Side-chain changes in a minibinder against a phage tail assembly chaperone-like domain-containing protein

The target was a phage tail assembly chaperone-like domain-containing protein, modelled with the sequence: MARYKTVATPDGQTNVEIVGDELAALEASEAAYEAGRVDRAMAVMRDQRNKKLAECDWWSCSDSPTMTDEQTTYRQALRDLPATVPTPPVDDIDAMENWPTWPDKP

The starting minibinder was: SEELIRKLKNTIKVLKNLMSKLAIPIQKEKDGEKLEEDELSPPEARFQIEEHSKLAAALTAEIAAQ

Backbone model:
Amino acid sequence: MARYKTVATPDGQTNVEIVGDELAALEASEAAYEAGRVDRAMAVMRDQRNKKLAECDWWSCSDSPTMTDEQTTYRQALRDLPATVPTPPVDDIDAMENWPTWPDKP
Amino acid sequence: SEELIRKLKNTIKVLKNLMSKLAIPIQKEKDGEKLEEDELSPPEARFQIEEHSKLAAALTAEIAAQ
Repeated sequence: MARYKTVATPDGQTNVEIVGDELAALEASEAAYEAGRVDRAMAVMRDQRNKKLAECDWWSCSDSPTMTDEQTTYRQALRDLPATVPTPPVDDIDAMENWPTWPDKP
Repeated sequence: SEELIRKLKNTIKVLKNLMSKLAIPIQKEKDGEKLEEDELSPPEARFQIEEHSKLAAALTAEIAAQ
């Protein structure tokens, strides 16, 4: 299947076919991108998890009350999440929308 | 010539507009958002931004040489 890139002209834009080494490089980049979908989903989840931990970091300050069992369980569940989640179901839109299952914040 | 410079500037303007539109799927990748059906994949968008950036730089140099 022919691949095209958009090229600017003074009056607008037109399409030019991508061929040869340029096409091969584009296809290799696309293949690498597809191969990385699971890893990128995990990275996004880890970033979200880190934000949730930061939101409750004040629970462990020395001048705060001792954390409840529920607070301790929540923070541990967040820390464990990358190891406990199923592999991101990247090919299933509905499943991916419900991935991961976040622990309930107390 | 004045007309050549005008044409080069118009082409640069079109290139910058194309690059700003191509940045959308790239930003969605960083934010973890889903792409629309008609949006280019991030690698294709990066490829086209690089091509447009190279051309814009060459045209800017041509204007300066006038």

All structures were predicted, and every gain or loss in binding reflects how a model rated the variant's interface, with nothing measured.

Round 1 tried K34->N + P43->S, in the binder's loop and second helix. The starting design had no reliable placement on the target, so neither residue had known partners. The variant ranked lower and was dropped. It could not be placed reliably either, leaving the loss unexplained.

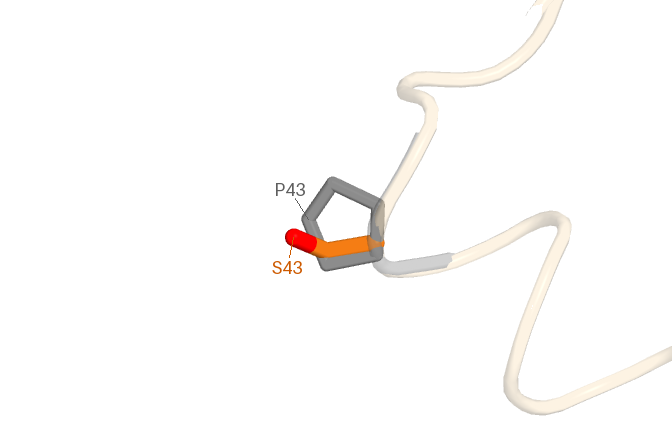
P43->S, with the old side chain gray and the new one orange; target residues, blue in close-ups, are too distant to appear here. Here and below, any dashes link polar atoms that lie close in one sampled model; some don't hold up in repeat predictions, and the text doesn't count them.

Round 2 combined L18->Q + P43->H + H52->S across both helices, again at positions without known partners. The set was predicted to weaken binding and was discarded. Its placement remained too uncertain to suggest why.

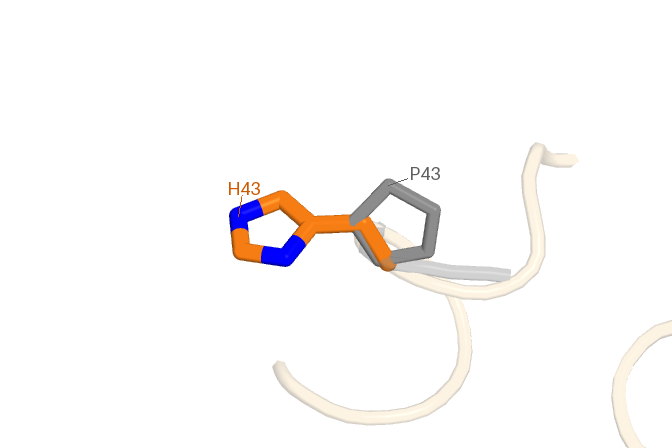
P43->H, with no target residue near enough to draw.

Round 3 made N10->M in the first helix of the still unplaced starting design. This gave a predicted gain and became the baseline. The binder now settled into a defined position, but the methionine had no consistent target partner, so direct contact did not explain the gain.

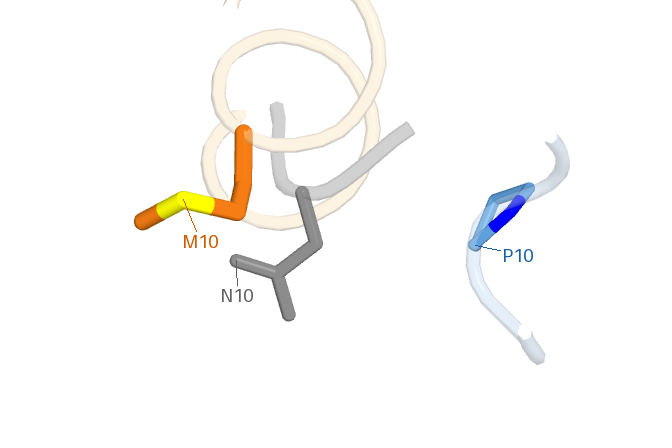
N10->M beside the target's P10.

In round 4, K7->H replaced a first-helix lysine that grazed the target's P10. Binding was predicted to weaken sharply, and the lysine stayed. The variant lost its defined position, an effect hard to explain from so light a contact.

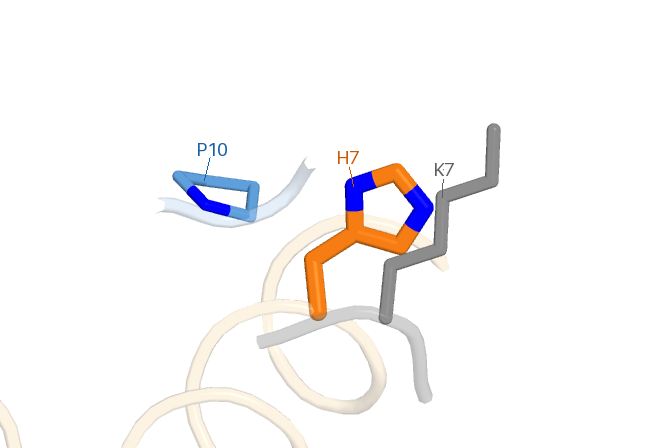
K7->H near the target's P10.

Round 5 tested E51->P in the second helix, where the glutamate lay against the target's K5 and formed a salt bridge with it, close to the like-charged target E22. The variant ranked far lower and was rejected. No dependable complex emerged, plausibly because proline both removed the charge pair and disturbed the helix.

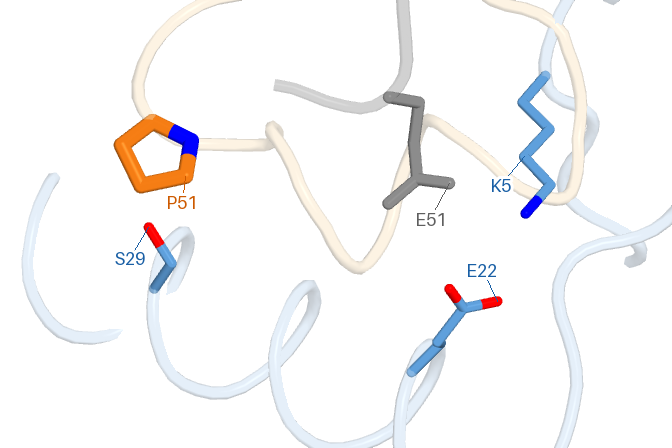
E51->P with the target's K5, E22 and S29.

Round 6 joined E29->R + E51->Q + L55->I. The binder's E29, in the first helix, rested on the target's Y33 and R40 and paired with the arginine's charge. Its E51 bridged to target K5, and its L55 brushed target V7 and A8. A large predicted loss left the baseline unchanged. Docking became uncertain, perhaps because two salt bridges were removed and one arginine would face another, though no change was isolated.

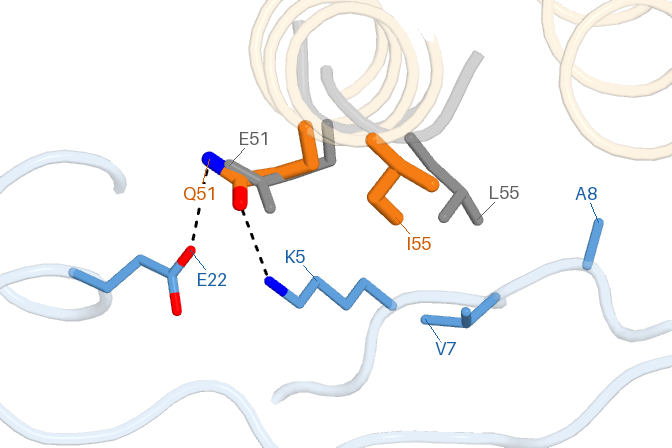
E51->Q + L55->I with the target's K5, V7, A8 and E22.

Round 7 introduced F47->Y + E62->A in the second helix. The phenylalanine sat against the target's K5, I18, E22 and L26, while the glutamate had no regular partner. The pair was predicted to improve binding and was carried forward. The tyrosine leaned on target E22 and hydrogen-bonded to it, while the alanine stayed uninvolved. The binder also shifted: its E3 and R6 reached target P10, and its R6 formed a salt bridge with target D11, while its T11 left target A8 and T9 and its L15 left target A8. The added hydroxyl may have helped, but the two changes were not separated.

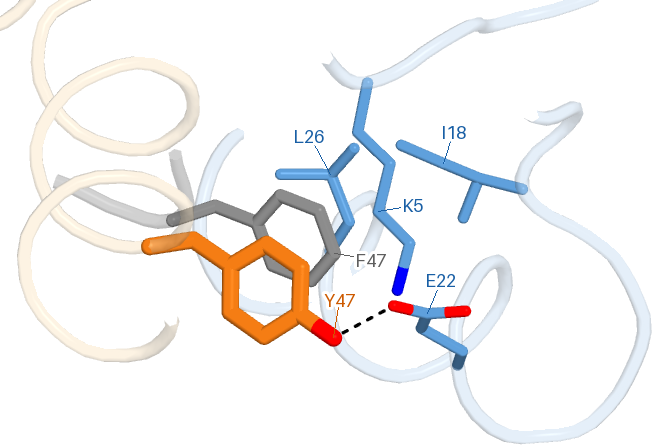
F47->Y among the target's K5, I18, E22 and L26.

Round 8 applied R6->Q + E29->V + Y47->L. The arginine had engaged the target's P10 and D11, the glutamate its Y33 and R40, and the tyrosine its E22. Together the changes were predicted to impair binding severely, and none was kept. The model could no longer place the binder, possibly because two salt bridges and two hydrogen bonds were given up at once.

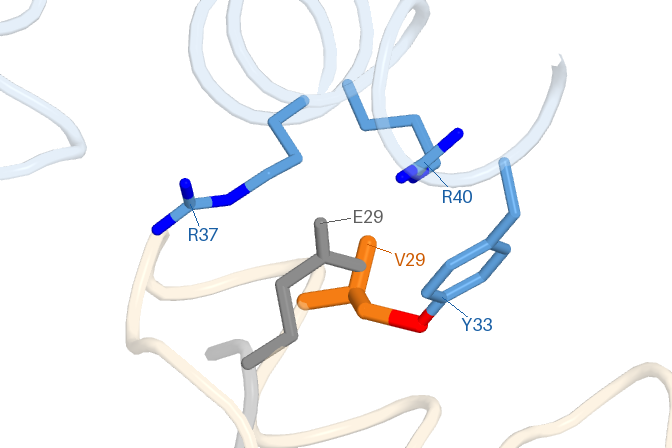
E29->V with the target's Y33, R37 and R40.

In round 9, H52->D altered a second-helix histidine that hydrogen-bonded to the backbone of the target's T6. The variant ranked far below the baseline and was set aside. It had no clear binding position. Aspartate is shorter and normally cannot donate a hydrogen bond, so it may have suited this target strand poorly.

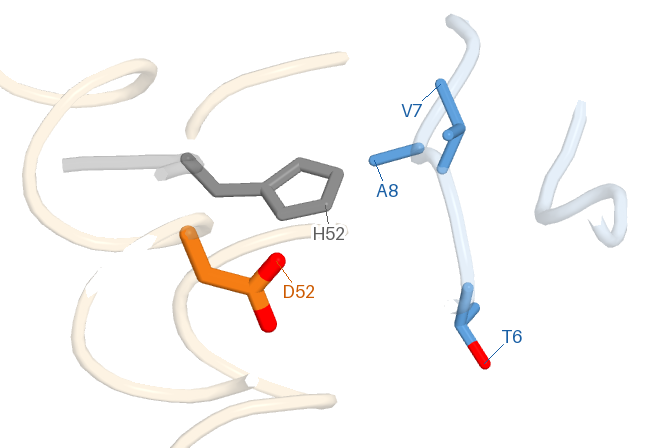
H52->D alongside the target's T6, V7 and A8.

Round 10 returned to K7->H, with the lysine now resting on the target's P10. This time the change was predicted to strengthen binding, and it entered the baseline. The histidine hydrogen-bonded to the backbone of target A8 and lay against target T9 and P10. Target A8 also gained packing from the binder's V14 and a backbone hydrogen bond from the binder's H52. The contrast with round 4 suggested that the shift in round 7 had brought the compact ring within reach of these partners.

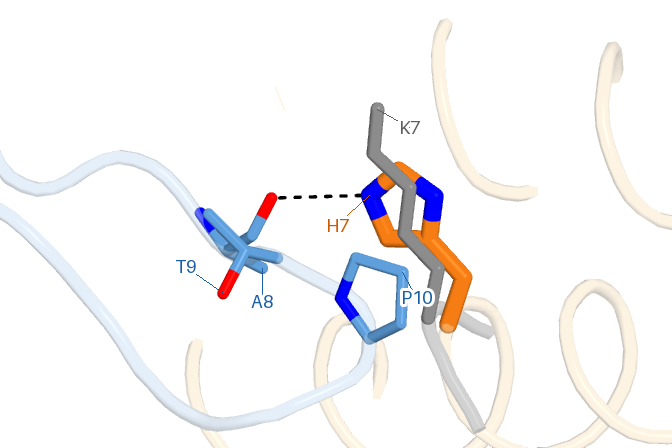
K7->H with the target's A8, T9 and P10.

Round 11 made Y47->F, removing the hydroxyl from a ring that touched and hydrogen-bonded to the target's E22. The predicted loss was large, so the tyrosine remained. The complex became poorly defined, which suggested that this particular baseline relied on that hydrogen bond.

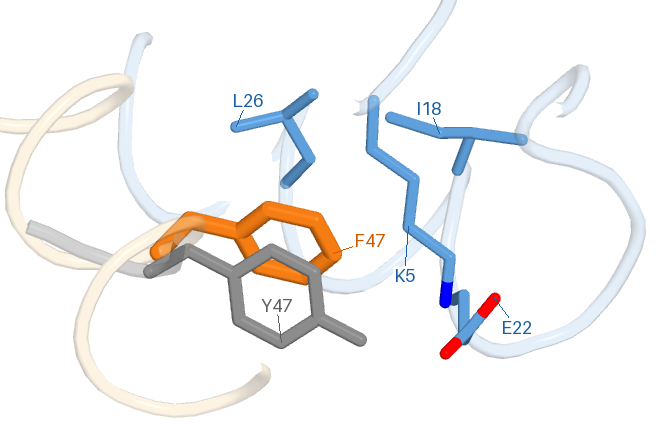
Y47->F among the target's K5, I18, E22 and L26.

Round 12 tested M10->N, the methionine having by now settled against the target's A8, T9 and G12. The change was predicted to diminish binding greatly and was not adopted. No trustworthy placement remained. In this background, the shorter, polar asparagine apparently could not replace the methionine's packing.

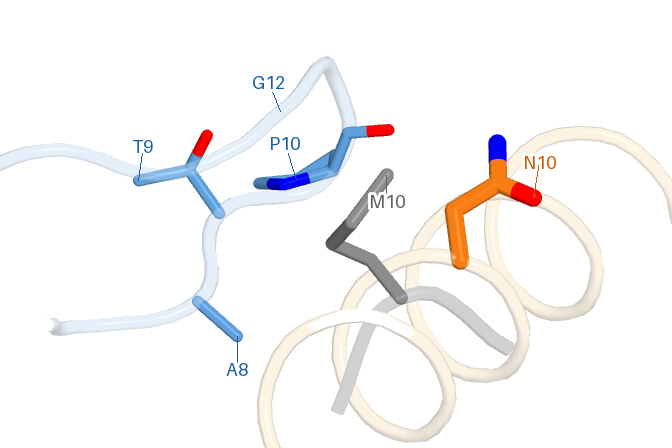
M10->N with the target's A8, T9, P10 and G12.

In round 13, E51->S replaced the glutamate that lay along the target's K5 and paired with its charge. The variant ranked lower, and the glutamate was retained. The binder still docked, but the serine found no lasting partner. Losing the contact with target K5 probably outweighed any relief from repulsion by target E22, and the milder outcome than with proline fitted an added cost to the helix in round 5.

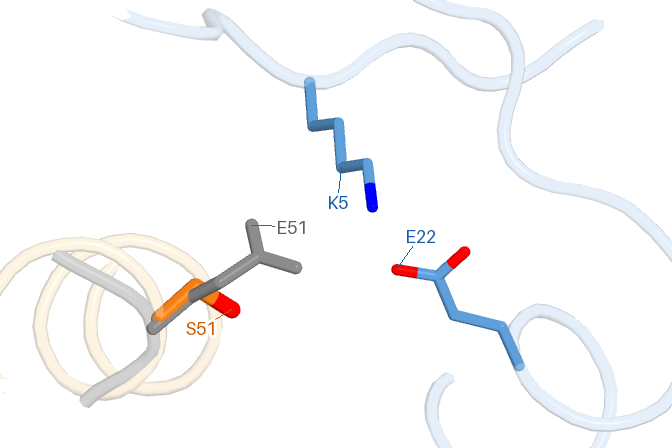
E51->S near the target's K5 and E22.

Round 14 paired E3->R + M10->N in the first helix, where the glutamate touched the target's P10 and the methionine its A8, T9 and G12. A steep predicted loss followed, and the baseline stood. The binder's position was unresolved. Since M10->N had done the same alone, little could be inferred about the arginine.

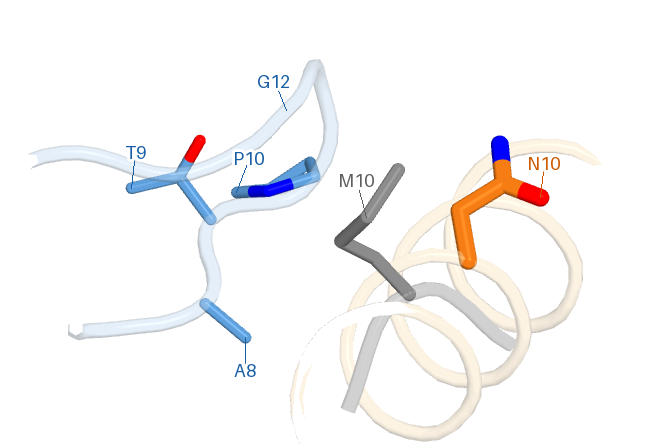
M10->N beside the target's A8, T9, P10 and G12.

Round 15 placed P43->K + E44->P + Q48->E in the second helix. The original proline nestled against the target's S29, E30 and Y33. The binder's E44 bridged to target R3 and touched target L26, near the like-charged target E30, while its Q48 lay on target K5 and hydrogen-bonded to the backbone of target T6. The set ranked much lower and was rejected. It gave no credible complex. Lost packing, a lost salt bridge and a lost amide donor could each have contributed.

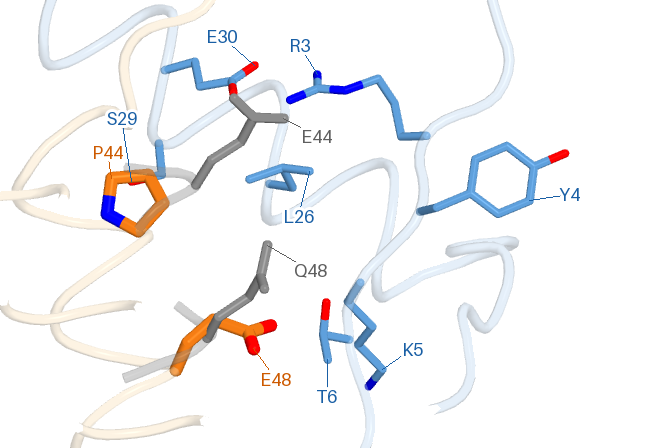
Q48->E + E44->P with the target's R3, K5, T6, L26 and E30.

Round 16 tried G32->A + Q48->N. The loop glycine skimmed the target's I93, and the glutamine met target K5 and the backbone of target T6. Binding was predicted to weaken markedly, so neither change was kept. Docking was again uncertain. The shorter amide may have failed to reach the strand, or the loop may have needed glycine's flexibility.

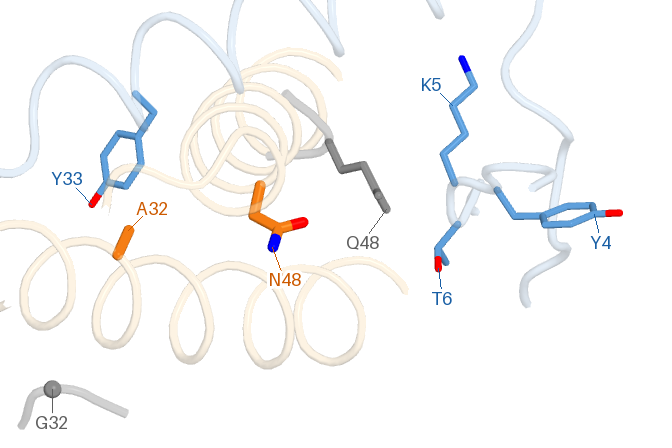
Q48->N + G32->A with the target's Y4, K5, T6 and Y33.

Round 17 combined H7->S + V14->A + P42->L. The histidine engaged the target's A8, T9 and P10, the valine its T6 and A8, and the proline its Y33. The trio brought a large predicted loss and was discarded. With no dependable structure the cause stayed open, although two smaller side chains would probably have thinned the first helix's packing.

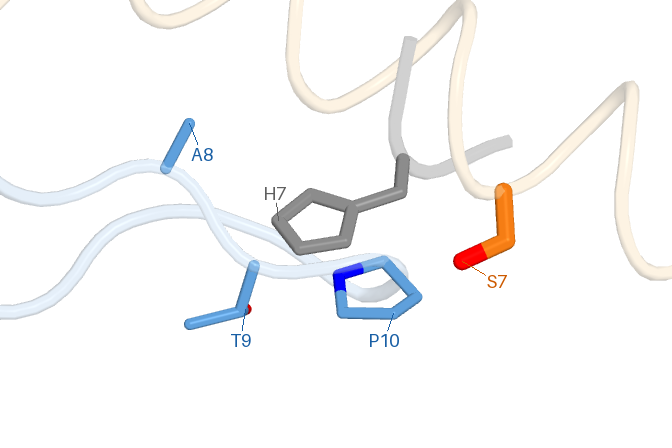
H7->S beside the target's A8, T9 and P10.

Round 18 made M10->N + P25->A + Y47->F. The methionine covered the target's A8, T9 and G12, the first-helix proline had no consistent partner, and the tyrosine hydrogen-bonded to target E22. The combination was predicted to boost binding and became the baseline. The asparagine hydrogen-bonded to the backbone of target T9 and P10 and touched target G12, the phenylalanine lay against target E22 and L26, and the alanine made no regular contact. The binder's E29 gained packing on target Y33 and R40, while its R6 released target P10 and D11 and its S41 lost a hydrogen bond to target E30. Both M10->N and Y47->F had ranked far lower alone. Removing the proline may have relaxed the helix enough to accommodate them, but P25->A was never tested separately.

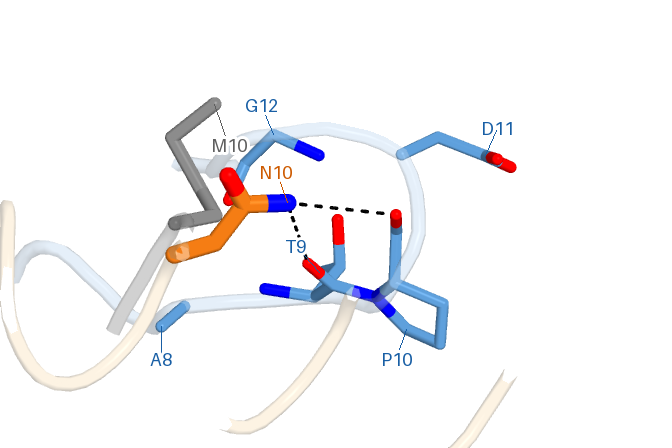
M10->N with the target's A8, T9, P10, D11 and G12.

The round 18 design was the best overall, ranking far above the start with a confidently predicted interface. Its net changes were K7->H + P25->A + E62->A, giving: SEELIRHLKNTIKVLKNLMSKLAIAIQKEKDGEKLEEDELSPPEARFQIEEHSKLAAALTAAIAAQ

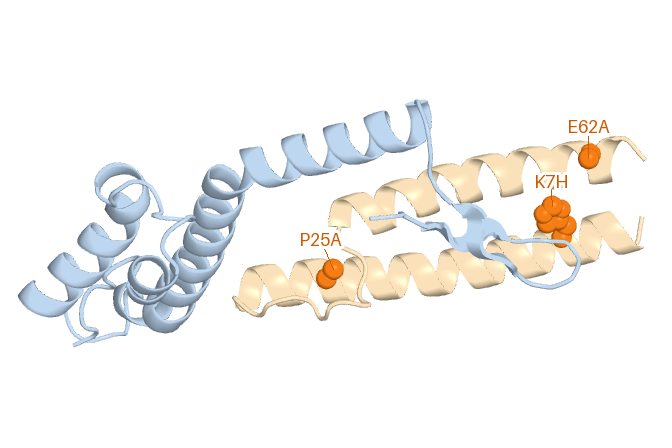
The final complex, with the target pale blue, the binder pale orange and side chains that differ from the start as orange spheres.

The predictions favored a binder that gripped the target's strand and loop from K5 to G12 through hydrogen bonds to its backbone. These came from histidines at binder positions 7 and 52, glutamine at 48 and asparagine at 10, with packing from the binder's E3 and V14. They also favored glutamates at binder positions 29, 44 and 51, opposite the target's R40, R3 and K5 respectively, though only position 51 was tested alone. Along the target's helices, the preferred design set an aromatic ring at binder position 47 against target E22 and L26, prolines at 42 and 43 against target Y33, and lysine at 30 against target V44.

The predictions disfavored aspartate at binder position 52, loss of the charge at 51, and combinations that replaced the binder's E29 or Q48. Preferences at binder positions 7, 10 and 47 reversed with the surrounding sequence, so histidine, asparagine and phenylalanine were favored there as a set, in a binder that also carried alanine at 25 and 62.